Substitutions in an antibody Fv modelled against a bacterial dTTP/UTP pyrophosphatase

Target, dTTP/UTP pyrophosphatase: MSTLEDPTSLVLASASPRRRDLLSQLGLRFHVAAADLDETPLRGEAADTYVLRLARAKAHAVAERFPEAWVLAADTTVALGPELLGKPADPGEARHMLRRLSGQTHAVYTGVALAGRAEAATVVRTGVTFRTLSDGEIDWYVGTGEPLDKAGAYAVQGRGGFLVASLDGSPTNVIGLPLGETLELLKRSGMRLPWSAP

Starting Fv (heavy chain, HC; light chain, LC; each numbered sequentially): VH: EVKLQQSGAELVKPGASVKLSCTASGFGRSESTYHWVKQRPGQGLEWIGRIDLYDNDIKYDPKFQGKATITVDMYSNIAYLRLTSLTSEDTAVYYCGRENDETAKDLWGAGTTVTVSS VL: DIELTQSPSSVPVTLGESVSISCRSSTSLEDSNGVVELYWFLQRPGQSPQLLIYYVSNRASGVSDRFSGSGSGTDFTLRISRVEAGDFGVYYCLQMTYLPLTFGSGTKLEIK

The predicted pose of the binder on its target:
Amino acid sequence: MSTLEDPTSLVLASASPRRRDLLSQLGLRFHVAAADLDETPLRGEAADTYVLRLARAKAHAVAERFPEAWVLAADTTVALGPELLGKPADPGEARHMLRRLSGQTHAVYTGVALAGRAEAATVVRTGVTFRTLSDGEIDWYVGTGEPLDKAGAYAVQGRGGFLVASLDGSPTNVIGLPLGETLELLKRSGMRLPWSAP
Amino acid sequence: EVKLQQSGAELVKPGASVKLSCTASGFGRSESTYHWVKQRPGQGLEWIGRIDLYDNDIKYDPKFQGKATITVDMYSNIAYLRLTSLTSEDTAVYYCGRENDETAKDLWGAGTTVTVSS
Amino acid sequence: DIELTQSPSSVPVTLGESVSISCRSSTSLEDSNGVVELYWFLQRPGQSPQLLIYYVSNRASGVSDRFSGSGSGTDFTLRISRVEAGDFGVYYCLQMTYLPLTFGSGTKLEIK
């Protein structure tokens, strides 16, 4: 009955504070673990295929230690058309990415996977439209340091929120974990959620 | 090679102030947290405080309220620790540490020795 | 403040033997989501600390599988199998669940 309150029943296979915070907002109990994997995209790999493959790989790697738990993993990428935008290597690349995203609509994809007690996966897409950005705005934002460790050189929940004109889809997907879709995956896998009918 | 470089040793008189620096190279600063840690000669580790670069949240151990001030120059990627009203109790090695939000890695500086002597 | 008491305070060990180090907290380190932020560090003589274990039981990147962490609530253990020369130094636990963050009292691992 109370599997949601047993930390050994749910494992978040991510060290990301953002994913931890998002999952915590749902009142779920969980353990944290991570896997150290090669996250290089395969040649020509589409964004949805890429994030699904990595989310599954992360979930399976951690599930070796927790075979009887719901092991939840996620992987997020930013795509502009067919191009995957990774983390910028330096401030110059960050400025270049932001100029390319300026005034455009790009997509954020997150793969979400379960391994261990259950096997399931899904991919979630959100469309993100940026305002037209001035060079001054870009220079200021890059100067904060925030973009340097972020796919697509921005964080919507941080200072980078001012870049965004609109979202089409899950806003938590853009942060790094689509909560609605994640909950449906857990529910279908047999996990009792906090708001389940009395 | 990624590392944290700390400023050099300080010899100071009681009552003075000192500002220690910690410069990160080779990686971004967002979603990272800088910690400052004190170690008196022959003693254990003592947490002073941290700054979380995600939201610029600063926390101190209450024992260091008024003694220590943590700041960051985000443009230059330098974290600072200012210590005031120095006494012999402040003689220690001061380490900066940095944690990253995506990996189970941390980075530590080599430490800065502060000696308070009259 | 949460007090972390380590035992033993020092332990002489022969190379190749296994050893366990205890960290006991004055209160539970579990937050409302069941997450425990308990870490283990090694400080070798003359060096800065090195992370070994995060979130109770996860090895940091590049750390040998001879190191393992376990525990819950108030009681935590670091186990070192087949001790090597590079393992000597002082081991500290650190709790990060509640402010202020606190280090354990330390356990010195030394050659027997």

All structures and outcomes described here were computed, and none was measured experimentally.

Step 1. LC G34L appeared strongly detrimental to predicted binding. LC Gly34, in CDR-L1, had only grazed target Arg29 and Phe30, and with leucine in its place the Fv could not be positioned reliably on the target. The site may have lacked room for a side chain.

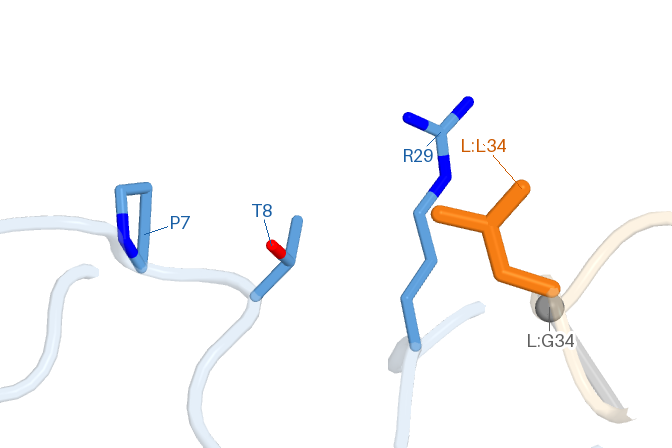
LC G34L near target Pro7, Thr8 and Arg29, with the old side chain in gray, the new one in orange and target residues in blue. In every panel, a dashed line is a polar contact in that particular model; only those that persist from model to model count as bonds in the text.

Step 2. Compared with the best design so far, still the starting Fv, the binder carrying LC G34E showed a large loss of predicted affinity. Glutamate might have paired with target Arg29, but the complex was again poorly defined. That hydrophobic and acidic replacements fared alike suggested a need for glycine's small size or backbone freedom.

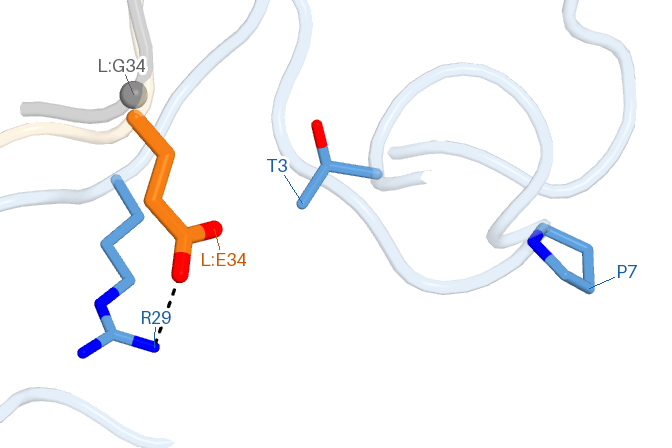
LC G34E near target Thr3, Pro7 and Arg29.

Step 3. After HC S30A, LC G34K and LC Y55H, modelled affinity fell sharply, and no dependable binding mode emerged. HC Ser30 (CDR-H1) had brushed target Glu146 and Asp149, while LC Tyr55 (CDR-L2) had hydrogen-bonded to target Arg20 and rested against Val32. Losing the glycine might have been enough, but the three effects could not be separated.

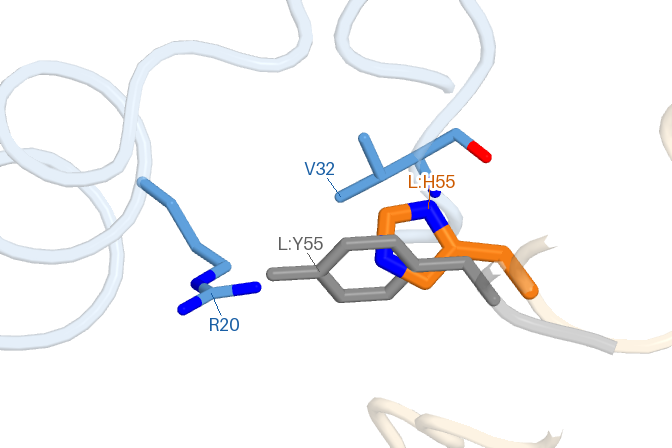
LC Y55H with target Arg20 and Val32.

Step 4. HC Y54D, LC G34K and LC S61D together appeared highly unfavorable to modelled binding. HC Tyr54 (CDR-H2) had lain against target Arg18 and hydrogen-bonded to Gln157. LC Ser61 (CDR-L2) had hydrogen-bonded to target Asp36, which an aspartate would tend to repel. The placement became uncertain, as in every design lacking LC Gly34.

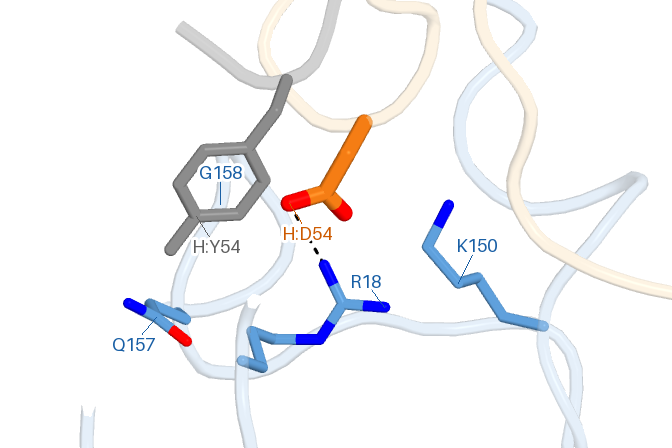
HC Y54D with target Arg18, Lys150, Gln157 and Gly158.

Step 5. Relative to the best design so far, the binder carrying HC Y54L showed essentially unchanged predicted affinity. Leucine gave up the contacts with target Arg18 and Gln157 and merely skimmed Glu146, suggesting that they contributed little in this orientation. The tyrosine was retained.

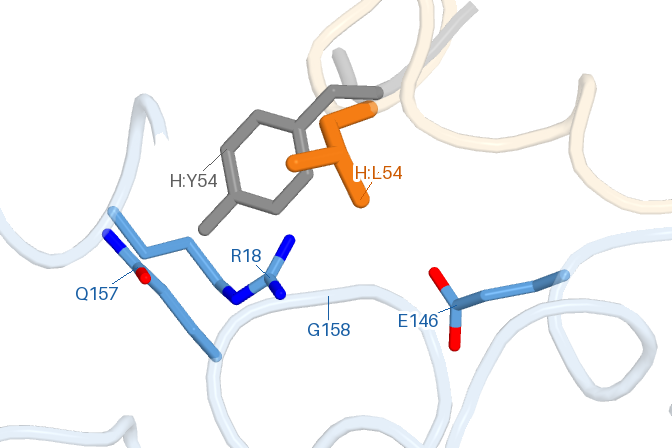
HC Y54L with target Arg18, Glu146, Gln157 and Gly158.

Step 6. After HC N56L, the binder gained predicted affinity and became the best design so far. The CDR-H2 asparagine had made no persistent contact, and leucine only grazed target Thr144, but the Fv shifted on the target. HC Arg29 acquired a salt bridge to target Glu39 and a hydrogen bond to Tyr50, and the HC Gly28 backbone bonded to target Lys87, while HC Glu31 lost its packing against target Arg18. The benefit was probably indirect, arising from this repositioning.

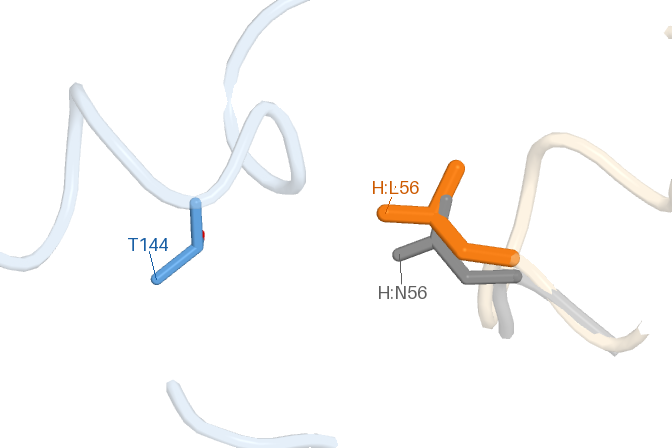
HC N56L near target Thr144, with the earlier binder superimposed on the new pose.

Step 7. HC R29K, HC L56S and LC N33I appeared severely detrimental to computed binding and left no well-defined complex. HC Arg29 had engaged target Glu39, Asp75, Tyr50 and the Thr76 backbone, a network that lysine, with fewer hydrogen-bond donors, could hardly reproduce. LC Asn33 (CDR-L1) had bonded to target Ser24 and the Leu28 backbone, which an isoleucine side chain cannot do. Either loss, or removal of the newly adopted leucine, could have been responsible.

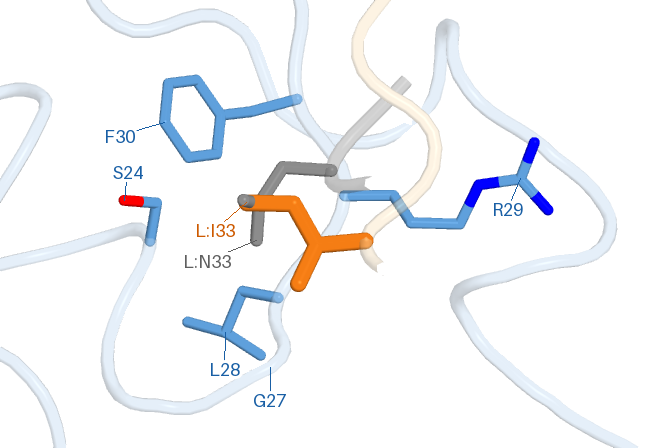
LC N33I with target Ser24, Gly27, Leu28, Arg29 and Phe30.

Step 8. Against the best design so far, the binder carrying HC L56V showed much lower predicted affinity. Valine made glancing contact with target Arg159 instead of Thr144. HC Gly28 lost its bond to target Lys87, and HC Arg29 its packing against target Tyr50. Hydrophobicity alone was apparently insufficient, and the shorter, β-branched side chain may have supported the shifted orientation less well.

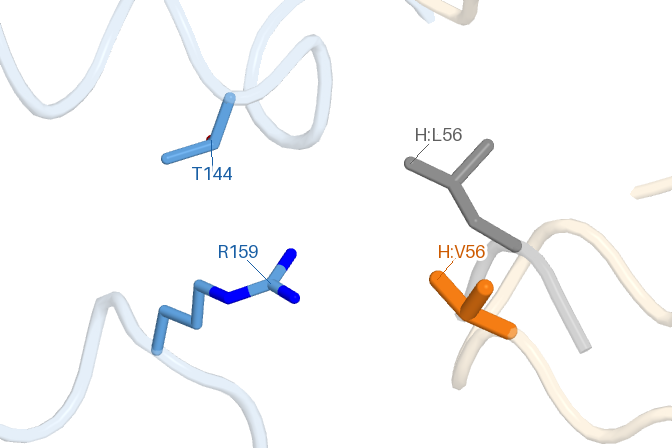
HC L56V with target Thr144 and Arg159.

Step 9. After HC Y54R and HC E102G, expected affinity dropped steeply, and the Fv had no reliable placement. In the shifted orientation, HC Tyr54 had packed against target Arg18, Lys150 and Ala155. HC Glu102 (CDR-H3) had formed salt bridges with target Arg19 and Lys58 and hydrogen-bonded to Ser14. Adding a positive charge while removing a negative one plausibly suited this basic surface poorly.

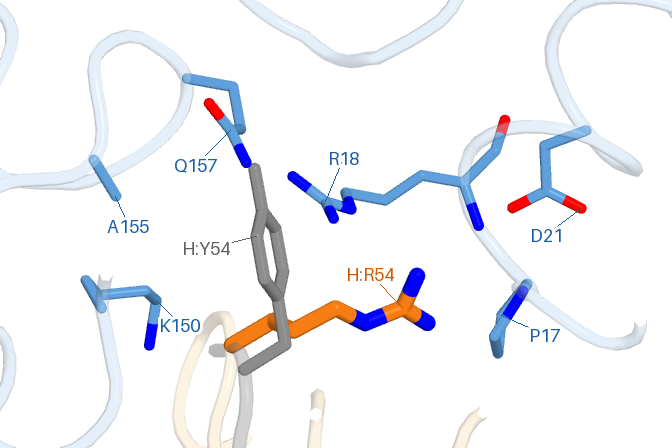
HC Y54R with target Pro17, Arg18, Asp21, Lys150, Ala155 and Gln157.

Step 10. HC E102V with LC Y54L appeared very damaging to predicted binding. Valine lost the glutamate's salt bridges and hydrogen bonds and only skimmed target Glu39. The framework residue LC Tyr54 had covered target Ala33 and Ala34 and bonded to the Ala34 backbone, whereas leucine made no lasting contact. LC Asn58 also lost its bond to the target Val32 backbone. Both designs lacking HC Glu102 thus fared badly, although neither isolated its role.

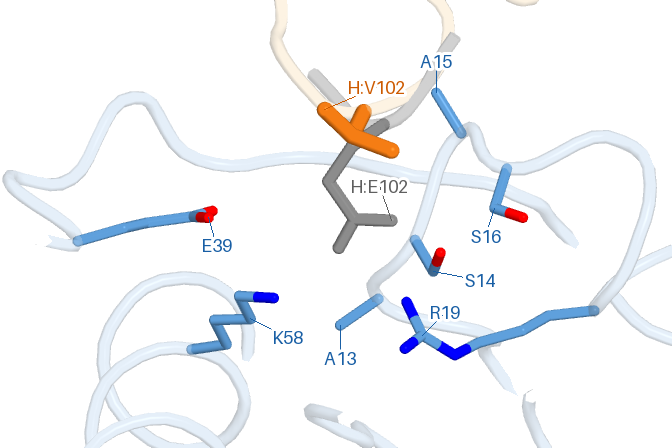
HC E102V with target Ala13, Ser14, Ala15, Ser16, Arg19, Glu39 and Lys58.

Step 11. In comparison to the best design so far, the binder carrying LC Y55M showed a loss of modelled affinity. Methionine preserved the packing against target Val32 but lost the hydrogen bond to Arg20, and neighboring LC Tyr54 stopped packing against target Ala34. A flexible nonpolar chain apparently replaced only part of the tyrosine's function.

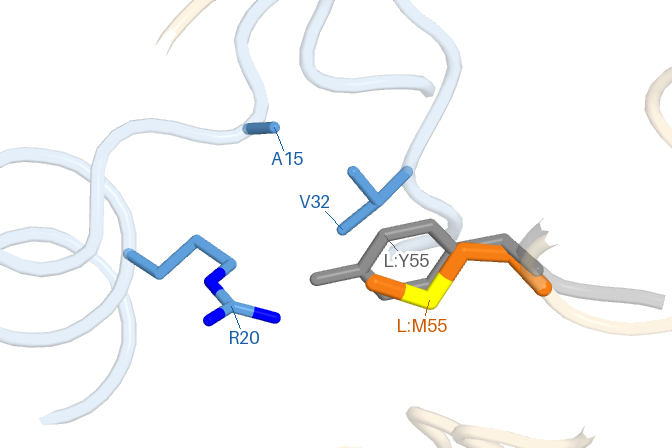
LC Y55M with target Ala15, Arg20 and Val32.

Step 12. After LC Y55S, the binder was predicted to bind far more weakly. Serine made no bond to target Arg20 and scarcely reached Val32. CDR-H3 also rearranged, with HC Asp101 taking over from HC Glu102 the backbone bond to target Ala15. Together with the milder result for methionine, this suggested that the position needed bulk as well as a hydroxyl with sufficient reach.

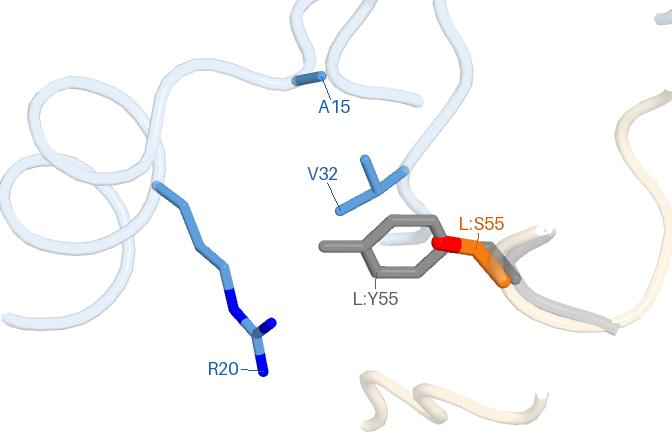
LC Y55S with target Ala15, Arg20 and Val32.

Step 13. LC S57P with LC M96R appeared beneficial to predicted binding, and both were carried forward. Proline, in CDR-L2, packed against target Ser2, where serine had made no stable contact. LC position 96, in CDR-L3, had no lasting contact before or after. Proline may have stiffened its loop, but the contacts explained the gain poorly, since HC Gly28 lost its bond to target Lys87 and HC Arg29 its bonds to target Glu39 and Tyr50.

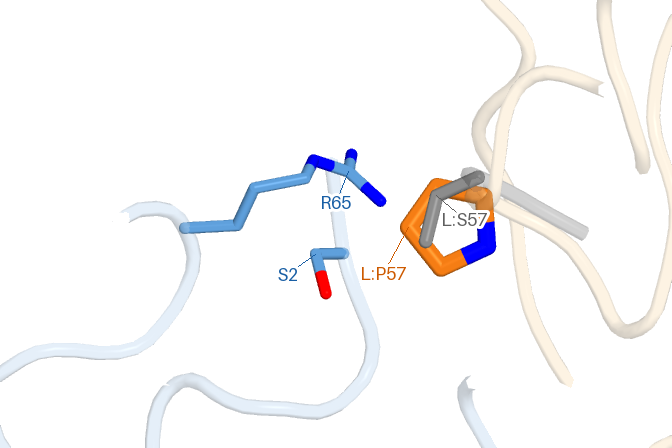
LC S57P with target Ser2 and Arg65.

Step 14. Compared with the best design so far, the binder carrying HC N100D, HC D106I and LC L101Y showed a gain in predicted affinity, and all three were adopted. None of these CDR-H3 and CDR-L3 positions contacted the target persistently, before or after. However, HC Gly28 regained its bond to target Lys87, and HC Arg29 again packed and paired with target Glu39. The substitutions may have acted by shaping the loops, though none could be credited individually.

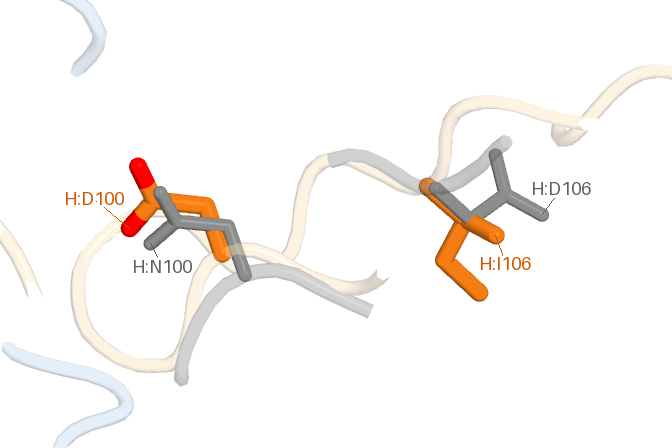
HC N100D and HC D106I, with no target residue close enough to be drawn.

Step 15. After HC Y54R and LC E37D, the binder lost predicted affinity relative to the best design so far. Arginine formed a salt bridge with target Asp21 and still lay against Arg18, but no longer packed against Lys150 or Ala155. The shorter aspartate, in CDR-L1, kept the salt bridge to target Arg20 but lost the packing. HC Glu31 gained a salt bridge to target Lys150, while HC Asp52 and HC Asp101 both lost theirs to target Arg18. The new charge pairs apparently did not offset these losses.

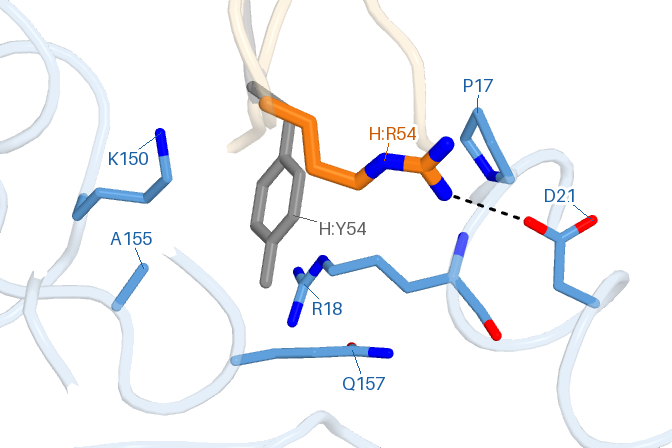
HC Y54R with target Pro17, Arg18, Asp21, Lys150, Ala155 and Gln157.

The best design overall came from step 14 and carried HC N56L, N100D and D106I with LC S57P, M96R and L101Y. Its complex was modelled with confidence, and its predicted affinity was far above that of the starting Fv.

Final sequence: VH: EVKLQQSGAELVKPGASVKLSCTASGFGRSESTYHWVKQRPGQGLEWIGRIDLYDLDIKYDPKFQGKATITVDMYSNIAYLRLTSLTSEDTAVYYCGREDDETAKILWGAGTTVTVSS VL: DIELTQSPSSVPVTLGESVSISCRSSTSLEDSNGVVELYWFLQRPGQSPQLLIYYVPNRASGVSDRFSGSGSGTDFTLRISRVEAGDFGVYYCLQRTYLPYTFGSGTKLEIK

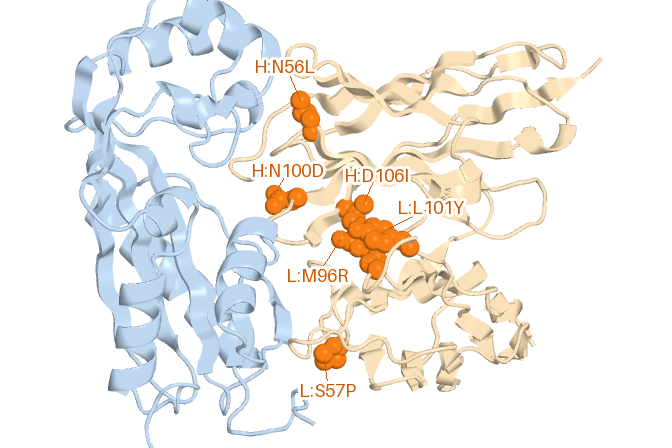
The final complex, with the target in pale blue, the binder in pale orange and side chains that differ from the start as orange spheres.

Overall, the predictions favored acidic side chains facing the target's basic residues: HC Glu31, Asp52 and Asp101 at target Arg18, HC Glu102 at target Arg19 and Lys58, and LC Asp31 and Glu37 at target Arg20. HC Arg29 supplied the opposite charge to target Glu39 and Asp75, and LC Asn33 a small amide for target Ser24 and the nearby backbone. Tyrosines suited places that combined packing with hydrogen bonding, most clearly LC Tyr55 at target Arg20 and Val32, and probably also LC Tyr54 and HC Tyr54.

The models also favored glycine at LC 34 and leucine over asparagine or valine at HC 56. They argued against replacing LC Tyr55 and, less conclusively, against removing the charge of HC Glu102 or placing arginine at HC 54. Every predicted gain came from positions with little or no direct contact, which favored keeping the interface residues intact and varying the loop positions around them.